# Substitutions in a minibinder against a barstar domain protein

The target was a barstar (barnase inhibitor) domain-containing protein from Intrasporangiaceae.

Target sequence: MRVLNDRVDLDGLIADAVEEGRQVQVIPGRATKQATLEAFSQELNFPEWFGMNLDALADCLDTLARESEGEWEIVWDGIAELRRDDPRAAAGIESILRELNDEHPKVHVTLINR

Starting binder sequence: NTEYEFLKDLVRIFRDFKNSGSKNPLDKFKEALKEFLENGIDPEIFYKFIEKVPKALGFSSSTAQKFLKAYQEFIKEHRDERAERRDERRERR

All structures and outcomes reported here were computed with a structural model and, though plausible, have not been verified by measurement.

## Binder helices 1 and 3 and the target's acidic helix

Mutant 1 combined Y4R, V11L and R12H. Binder Tyr4 had packed against target Ala15 and Asp16 and hydrogen-bonded to Asp16 and the Gly12 backbone. Binder Val11 had rested on target Asp11, Ile14 and Ala15, and binder Arg12 on target Asp11. The mutant scored far below the starting design, which remained the running best. Arg4 kept the backbone bond and formed salt bridges with target Asp16 and Glu19, but Leu11 and His12 largely lost target Asp11, and binder Arg15 left target Leu10. These losses may have outweighed the new charge pairs.

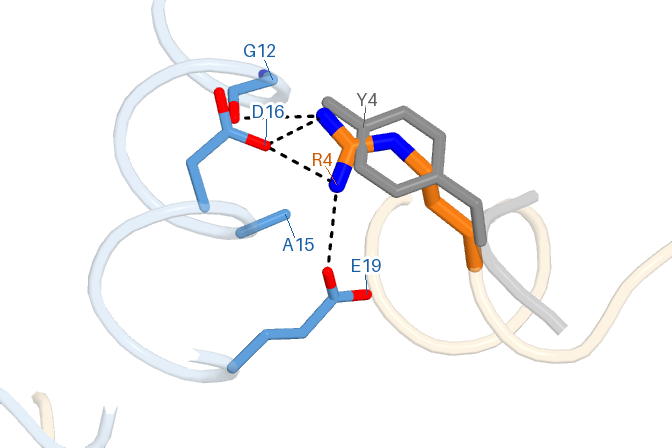
Y4R beside target Gly12, Ala15, Asp16 and Glu19, with the old side chain gray, the new one orange and target residues blue. Throughout, dashed lines are the polar contacts of just the one model drawn; a bond that most other predictions lack is treated as absent in the text.

Mutant 2 joined Y4F and V11D with L57K, at a helix 3 leucine that had grazed target Ile14, Val24 and Gln25. It was far less likely to bind, by the model, and could not be placed reliably. One possible cause was a carboxylate at position 11, facing the target's nonpolar Ile14 and acidic Asp11.

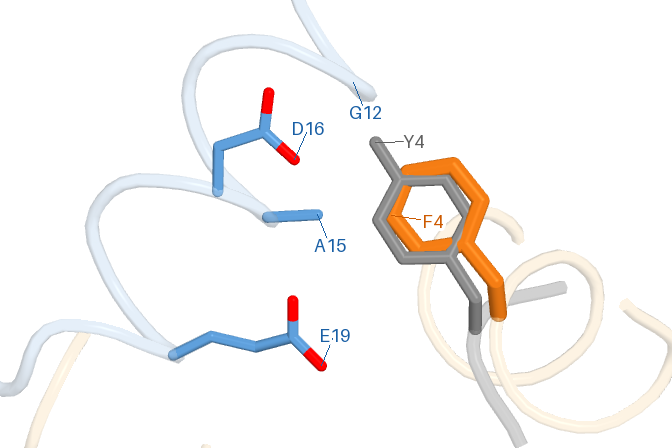
Y4F, overlaid on the earlier design's pose, with target Gly12, Ala15, Asp16 and Glu19.

Mutant 3 carried V11T, R12K and K52Q. Binder Lys52 had lain against target Val18 and hydrogen-bonded to its backbone. The set was predicted to impair binding severely, and no dependable arrangement emerged. Threonine resembles valine in shape but may have brought a hydroxyl into nonpolar packing, although its effect was not isolated.

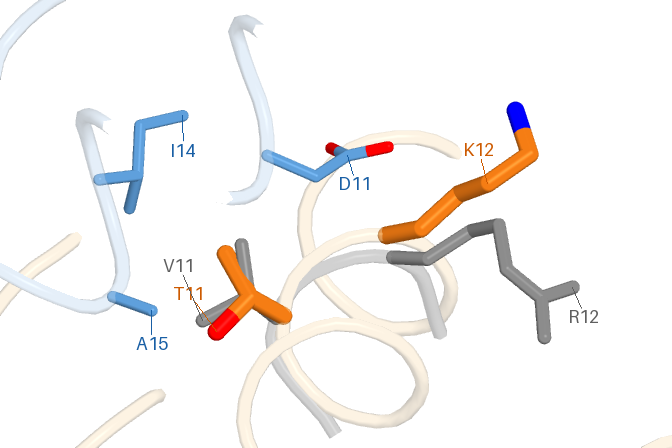
V11T and R12K with target Asp11, Ile14 and Ala15.

Mutant 4, Y4D, replaced only the tyrosine that reached target Gly12, Ala15 and Asp16. The substitution was expected to hurt. Asp4 kept none of those contacts and lay near target Glu19. Lost packing and like-charge repulsion probably cost more than a new contact between binder Val53 and target Val18 returned.

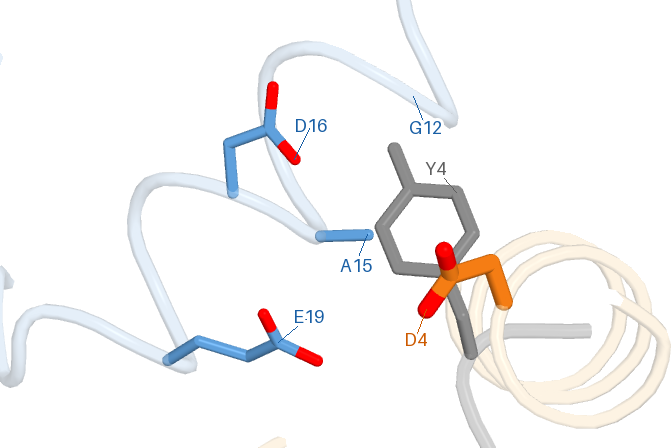
Y4D with target Gly12, Ala15, Asp16 and Glu19.

## The target strand and the adjoining helix face

Mutant 5 comprised R12K, A56G and S62E. Binder Ala56 had touched target Val18 and made a main-chain hydrogen bond with target Val24, while binder Ser62 had no stable partner. This mutant scored below the running best. Lys12 still met target Asp11 and Glu62 stayed unengaged. Gly56 preserved the hydrogen bond but lost the packing, and binder Tyr4 slipped off target Ala15. Removing the alanine methyl group, which also favors helix formation, plausibly contributed.

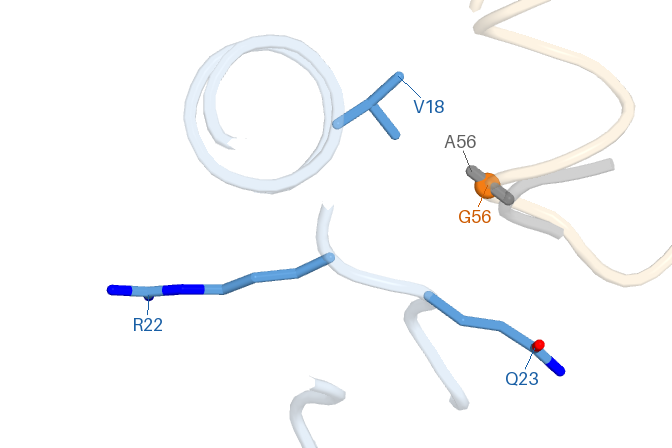
A56G with target Val18, Arg22 and Gln23.

Mutant 6 introduced R15P, K52H and A56K. Binder Arg15 had stretched across target Leu10 and Ile14 and paired with Asp11, and the other two residues had contacted target Val18. By the model, binding became much less likely. The pose was too uncertain to assign contacts, but proline could have distorted helix 1, and lysine may have fitted poorly in place of the small Ala56.

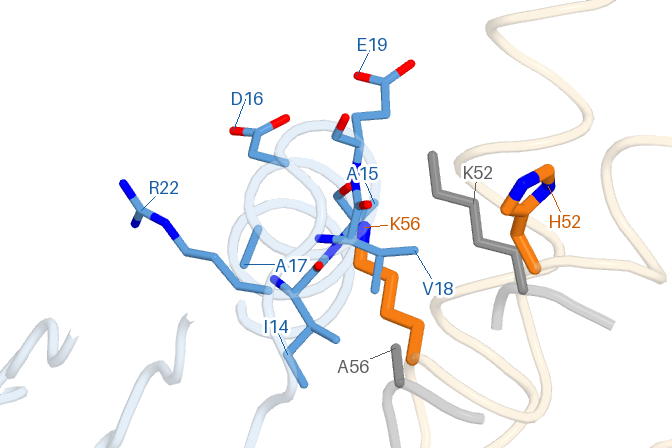
A56K and K52H, overlaid on the earlier design's pose, with target Ile14 through Glu19 and Arg22.

In mutant 7, K8L accompanied V11I and R15Y. Binder Lys8 had formed a salt bridge with target Asp9 and rested on target Gly12. The combination was expected to hurt considerably. Leu8 touched target Asp11, Ile11 retained target Ile14 and Ala15, Tyr15 met target Ile14 and Val26, and binder Val53 reached target Val18. However, the salt bridges from positions 8 and 15 disappeared, as did the hydrogen bonds of binder Tyr4. Nonpolar contact apparently could not replace this polar network.

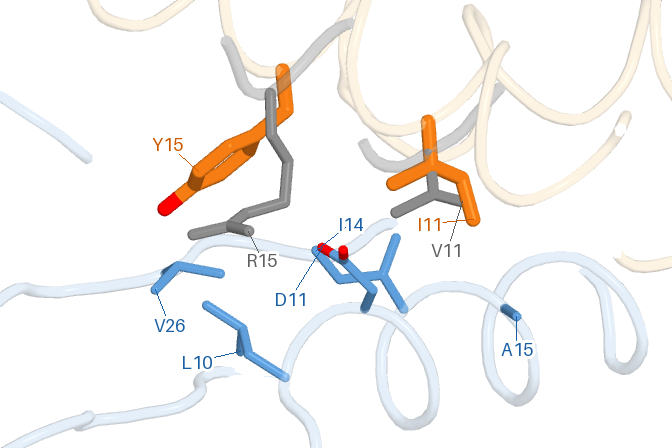
V11I and R15Y with target Leu10, Asp11, Ile14, Ala15 and Val26.

Mutant 8 carried R15F, K52E and A56L, altering the arginine paired with target Asp11 and the residues lying on target Val18. It was predicted to impair binding. Phe15 covered target Leu10, Ile14 and Val26, and Leu56 added target Gln23 to the alanine's contacts, but Glu52 disengaged. Losing the salt bridge and reversing a positive charge near an acidic surface were plausible causes.

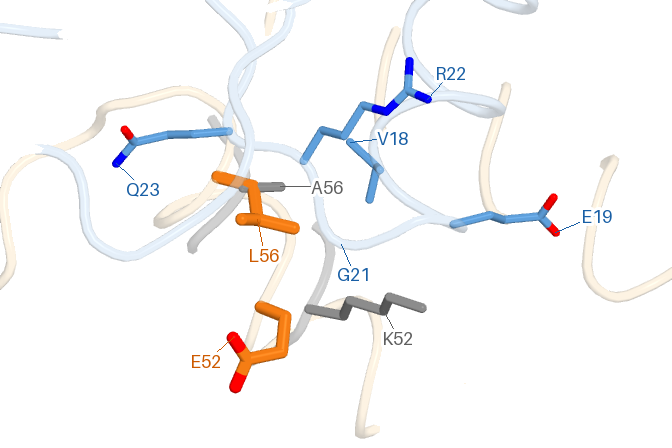
A56L and K52E with target Val18, Glu19, Gly21, Arg22 and Gln23.

Mutant 9 contained only K18M, at a binder lysine hydrogen-bonded to target Gln25. It scored below the running best. Met18 found no lasting partner, which suggested that a chain of similar length could not stand in for the charged amino group.

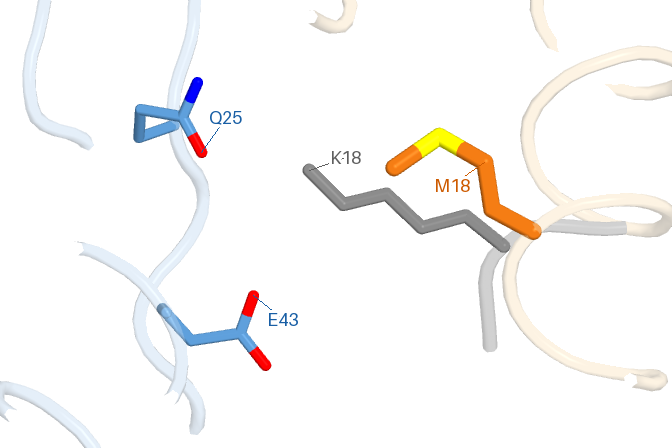
K18M with target Gln25 and Glu43.

## The target helix from Asp9 to Glu19

Mutant 10 combined Y4R, K8V and V11P, at residues that had together spanned target Asp9 to Asp16. It was much less likely to bind, by the model, than the running best, still the starting design. No trustworthy pose was obtained. Proline probably disturbed helix 1, and valine could not have kept the salt bridge to target Asp9.

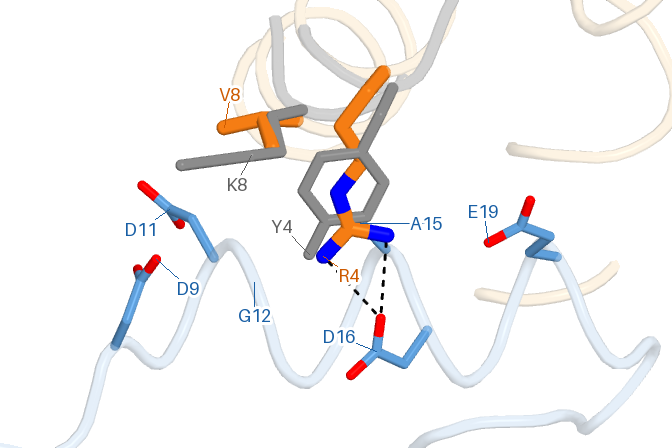
Y4R and K8V with target Asp9, Asp11, Gly12, Ala15, Asp16 and Glu19.

Mutant 11 combined Y4R, V53L and E84S. Binder Tyr4 had bonded to target Gly12 and Asp16, binder Val53 had only brushed target Val18, and binder Glu84 had no stable contact. The set was predicted to improve binding, and all three substitutions were carried forward in the new running best. Arg4 formed a salt bridge with target Asp16, Leu53 settled on target Val18, and Ser84 remained unengaged. Binder Phe49 now covered target Ala15, Val18 and Glu19, while binder Leu7 drew back from target Ala15 and Glu19. Closer packing by helix 3 and the new charge pair may both have helped, but no substitution could be credited individually.

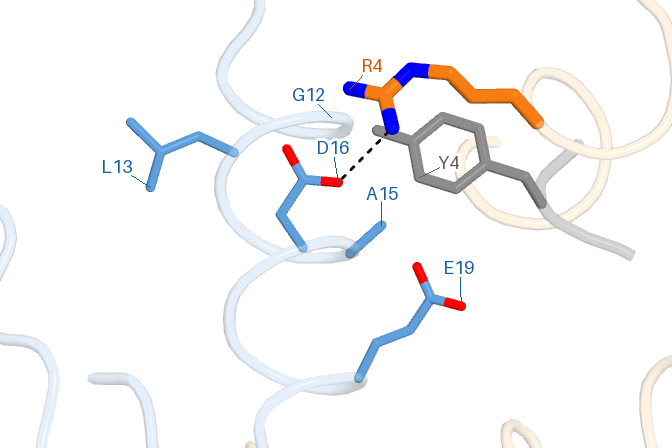
Y4R with target Gly12, Leu13, Ala15, Asp16 and Glu19.

Mutant 12 added K52R, where binder Lys52 now hydrogen-bonded to the backbone of target Glu19. It scored about level with the running best and was not kept. Arg52 made the same bond, so either long, basic side chain seemed adequate.

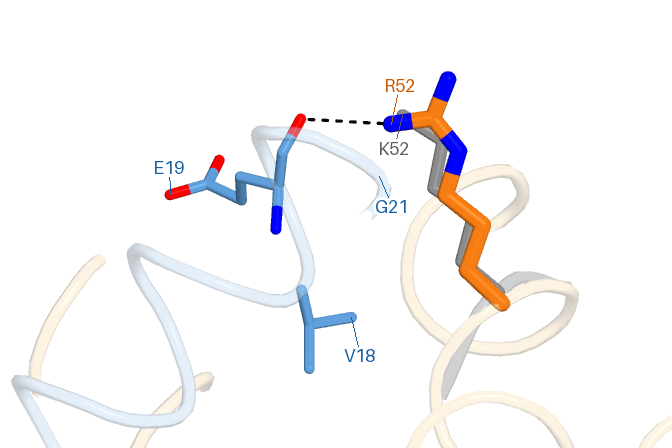
K52R with target Val18, Glu19 and Gly21.

Mutant 13 brought together R12Y, F49I and L53Y. In the running best, binder Arg12 had a salt bridge to target Asp11, and binder Phe49 and Leu53 shared target Val18. The changes were expected to hurt. Tyr53 packed against target Val18 and Glu19 and hydrogen-bonded to Glu19 and the Ala15 backbone. Binder Leu7 regained target Glu19, and binder Lys52 exchanged its backbone bond for a salt bridge to that residue and contact with target Val18. Yet Tyr12 scarcely reached target Asp11 and Ile49 lost the phenylalanine's contacts, which apparently mattered more.

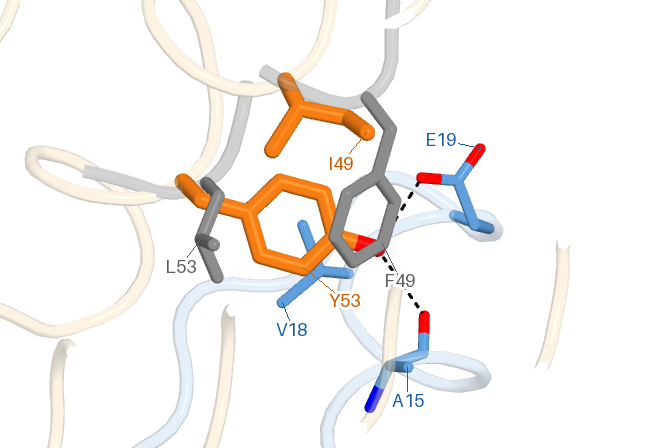
L53Y and F49I with target Ala15, Val18 and Glu19.

Mutant 14 made the single substitution L7K, at a binder leucine that now only skimmed target Ala15 and Glu19. It scored above the running best and replaced it. Lys7 lay along target Glu19 and formed a salt bridge with it. Lysine probably suited this site because its methylene groups supplied packing while its tip complemented the carboxylate.

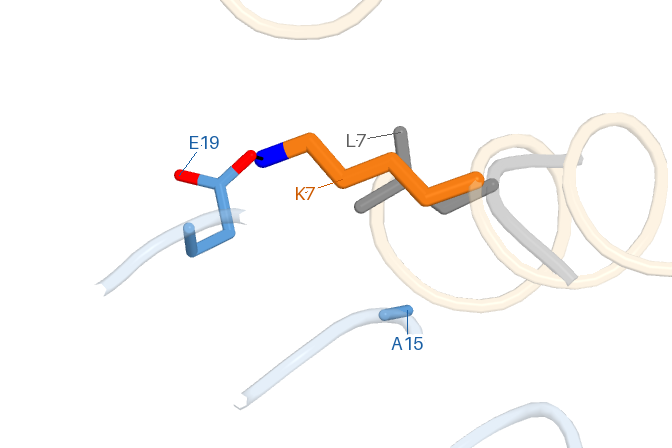
L7K with target Ala15 and Glu19.

## The basic residues of helix 1 and the strand contact

Mutant 15 comprised K8Q, K18E and K55I. Binder Lys8 had contacted target Asp9, Asp11 and Gly12, with a salt bridge to Asp9. Binder Lys18 had lightly touched target Gln25 and Glu43, and binder Lys55 had grazed target Gln23. The mutant was less likely to bind, by the model. Gln8 kept some packing but offered target Asp9 only a hydrogen bond, Glu18 and Ile55 were unengaged, and binder Arg4 lost a bond to the target Gly12 backbone. Reduced positive charge against an acidic target was a likely explanation.

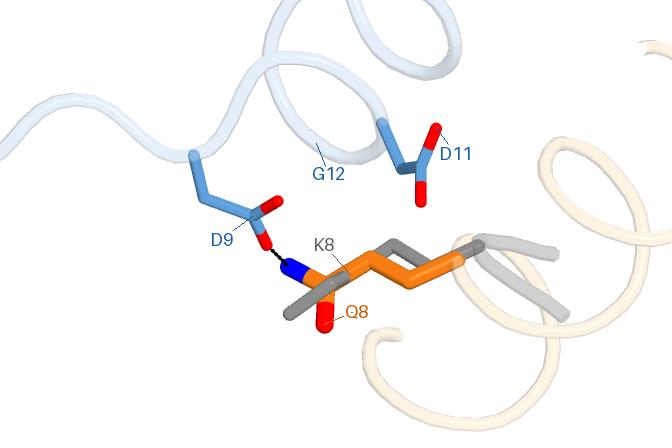
K8Q with target Asp9, Asp11 and Gly12.

Mutant 16 carried K7A, N19K and A56G. Binder Lys7 had paired with target Glu19, binder Ala56 had met target Val18 and Val24, and binder Asn19 had no regular partner. These substitutions were predicted to impair binding. Ala7 only grazed target Ala15, Lys19 gained no contact, and Gly56 again kept just its main-chain bond. Losing the salt bridge and the methyl packing probably both contributed.

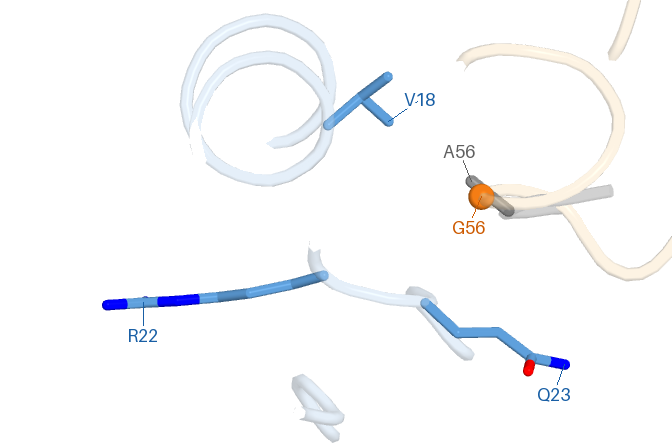
A56G with target Val18, Arg22 and Gln23.

Mutant 17 contained R12K alone, at the arginine salt-bridged to target Asp11. Predicted binding was essentially unchanged, and the running best was retained. Lys12 hardly reached target Asp11, so this bridge seemed dispensable, perhaps because binder Arg15 paired with the same carboxylate. The result also hinted that the other substitutions caused the declines in mutants 3 and 5, although the background differed.

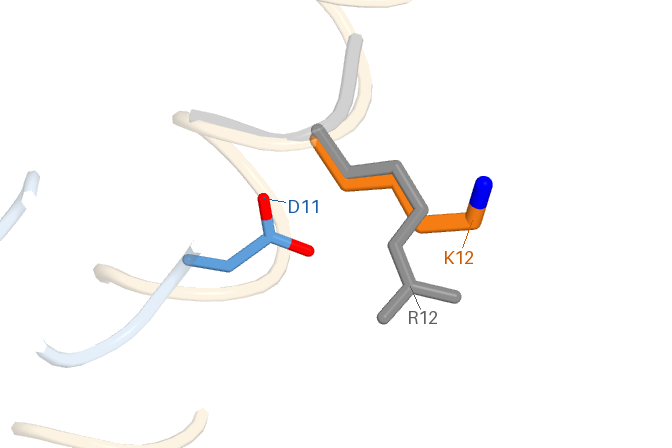
R12K with target Asp11.

## The interface as a whole

The best design overall was mutant 14, which carried Y4R, L7K, V53L and E84S. It scored far above the starting design, and its interface was predicted with confidence.

Final binder sequence: NTEREFKKDLVRIFRDFKNSGSKNPLDKFKEALKEFLENGIDPEIFYKFIEKLPKALGFSSSTAQKFLKAYQEFIKEHRDERASRRDERRERR

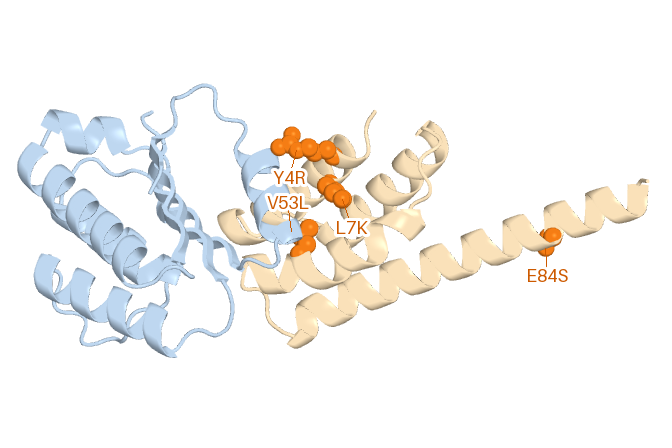
The final complex, with the target pale blue, the binder pale orange and side chains that differ from the start as orange spheres.

The predictions favored long, basic side chains along binder helix 1, each within reach of a target carboxylate: Arg4 for target Asp9 and Asp16, Lys7 for target Glu19, Lys8 for target Asp9, and Arg15 for target Asp11. Of these, only the benefit of Lys7 was isolated. Binder positions 12 and 52 accepted either lysine or arginine, and position 18 fared better with lysine than methionine.

They also favored close nonpolar packing: binder Val11 on target Ile14 and Ala15, and the binder's aromatic Phe49, aliphatic Leu53 and small Ala56 around target Val18, with Ala56 also bonded to the target Val24 backbone. Every mutant that replaced Val11 scored far lower, though each carried other substitutions too.

The predictions disfavored acidic residues facing the target, nonpolar replacements for its salt-bridge partners, proline within helix 1 and glycine at position 56. Most of these cautions came from combined substitutions, but together they pointed to a binder with intact helices and a snug nonpolar patch bordered by positive charge.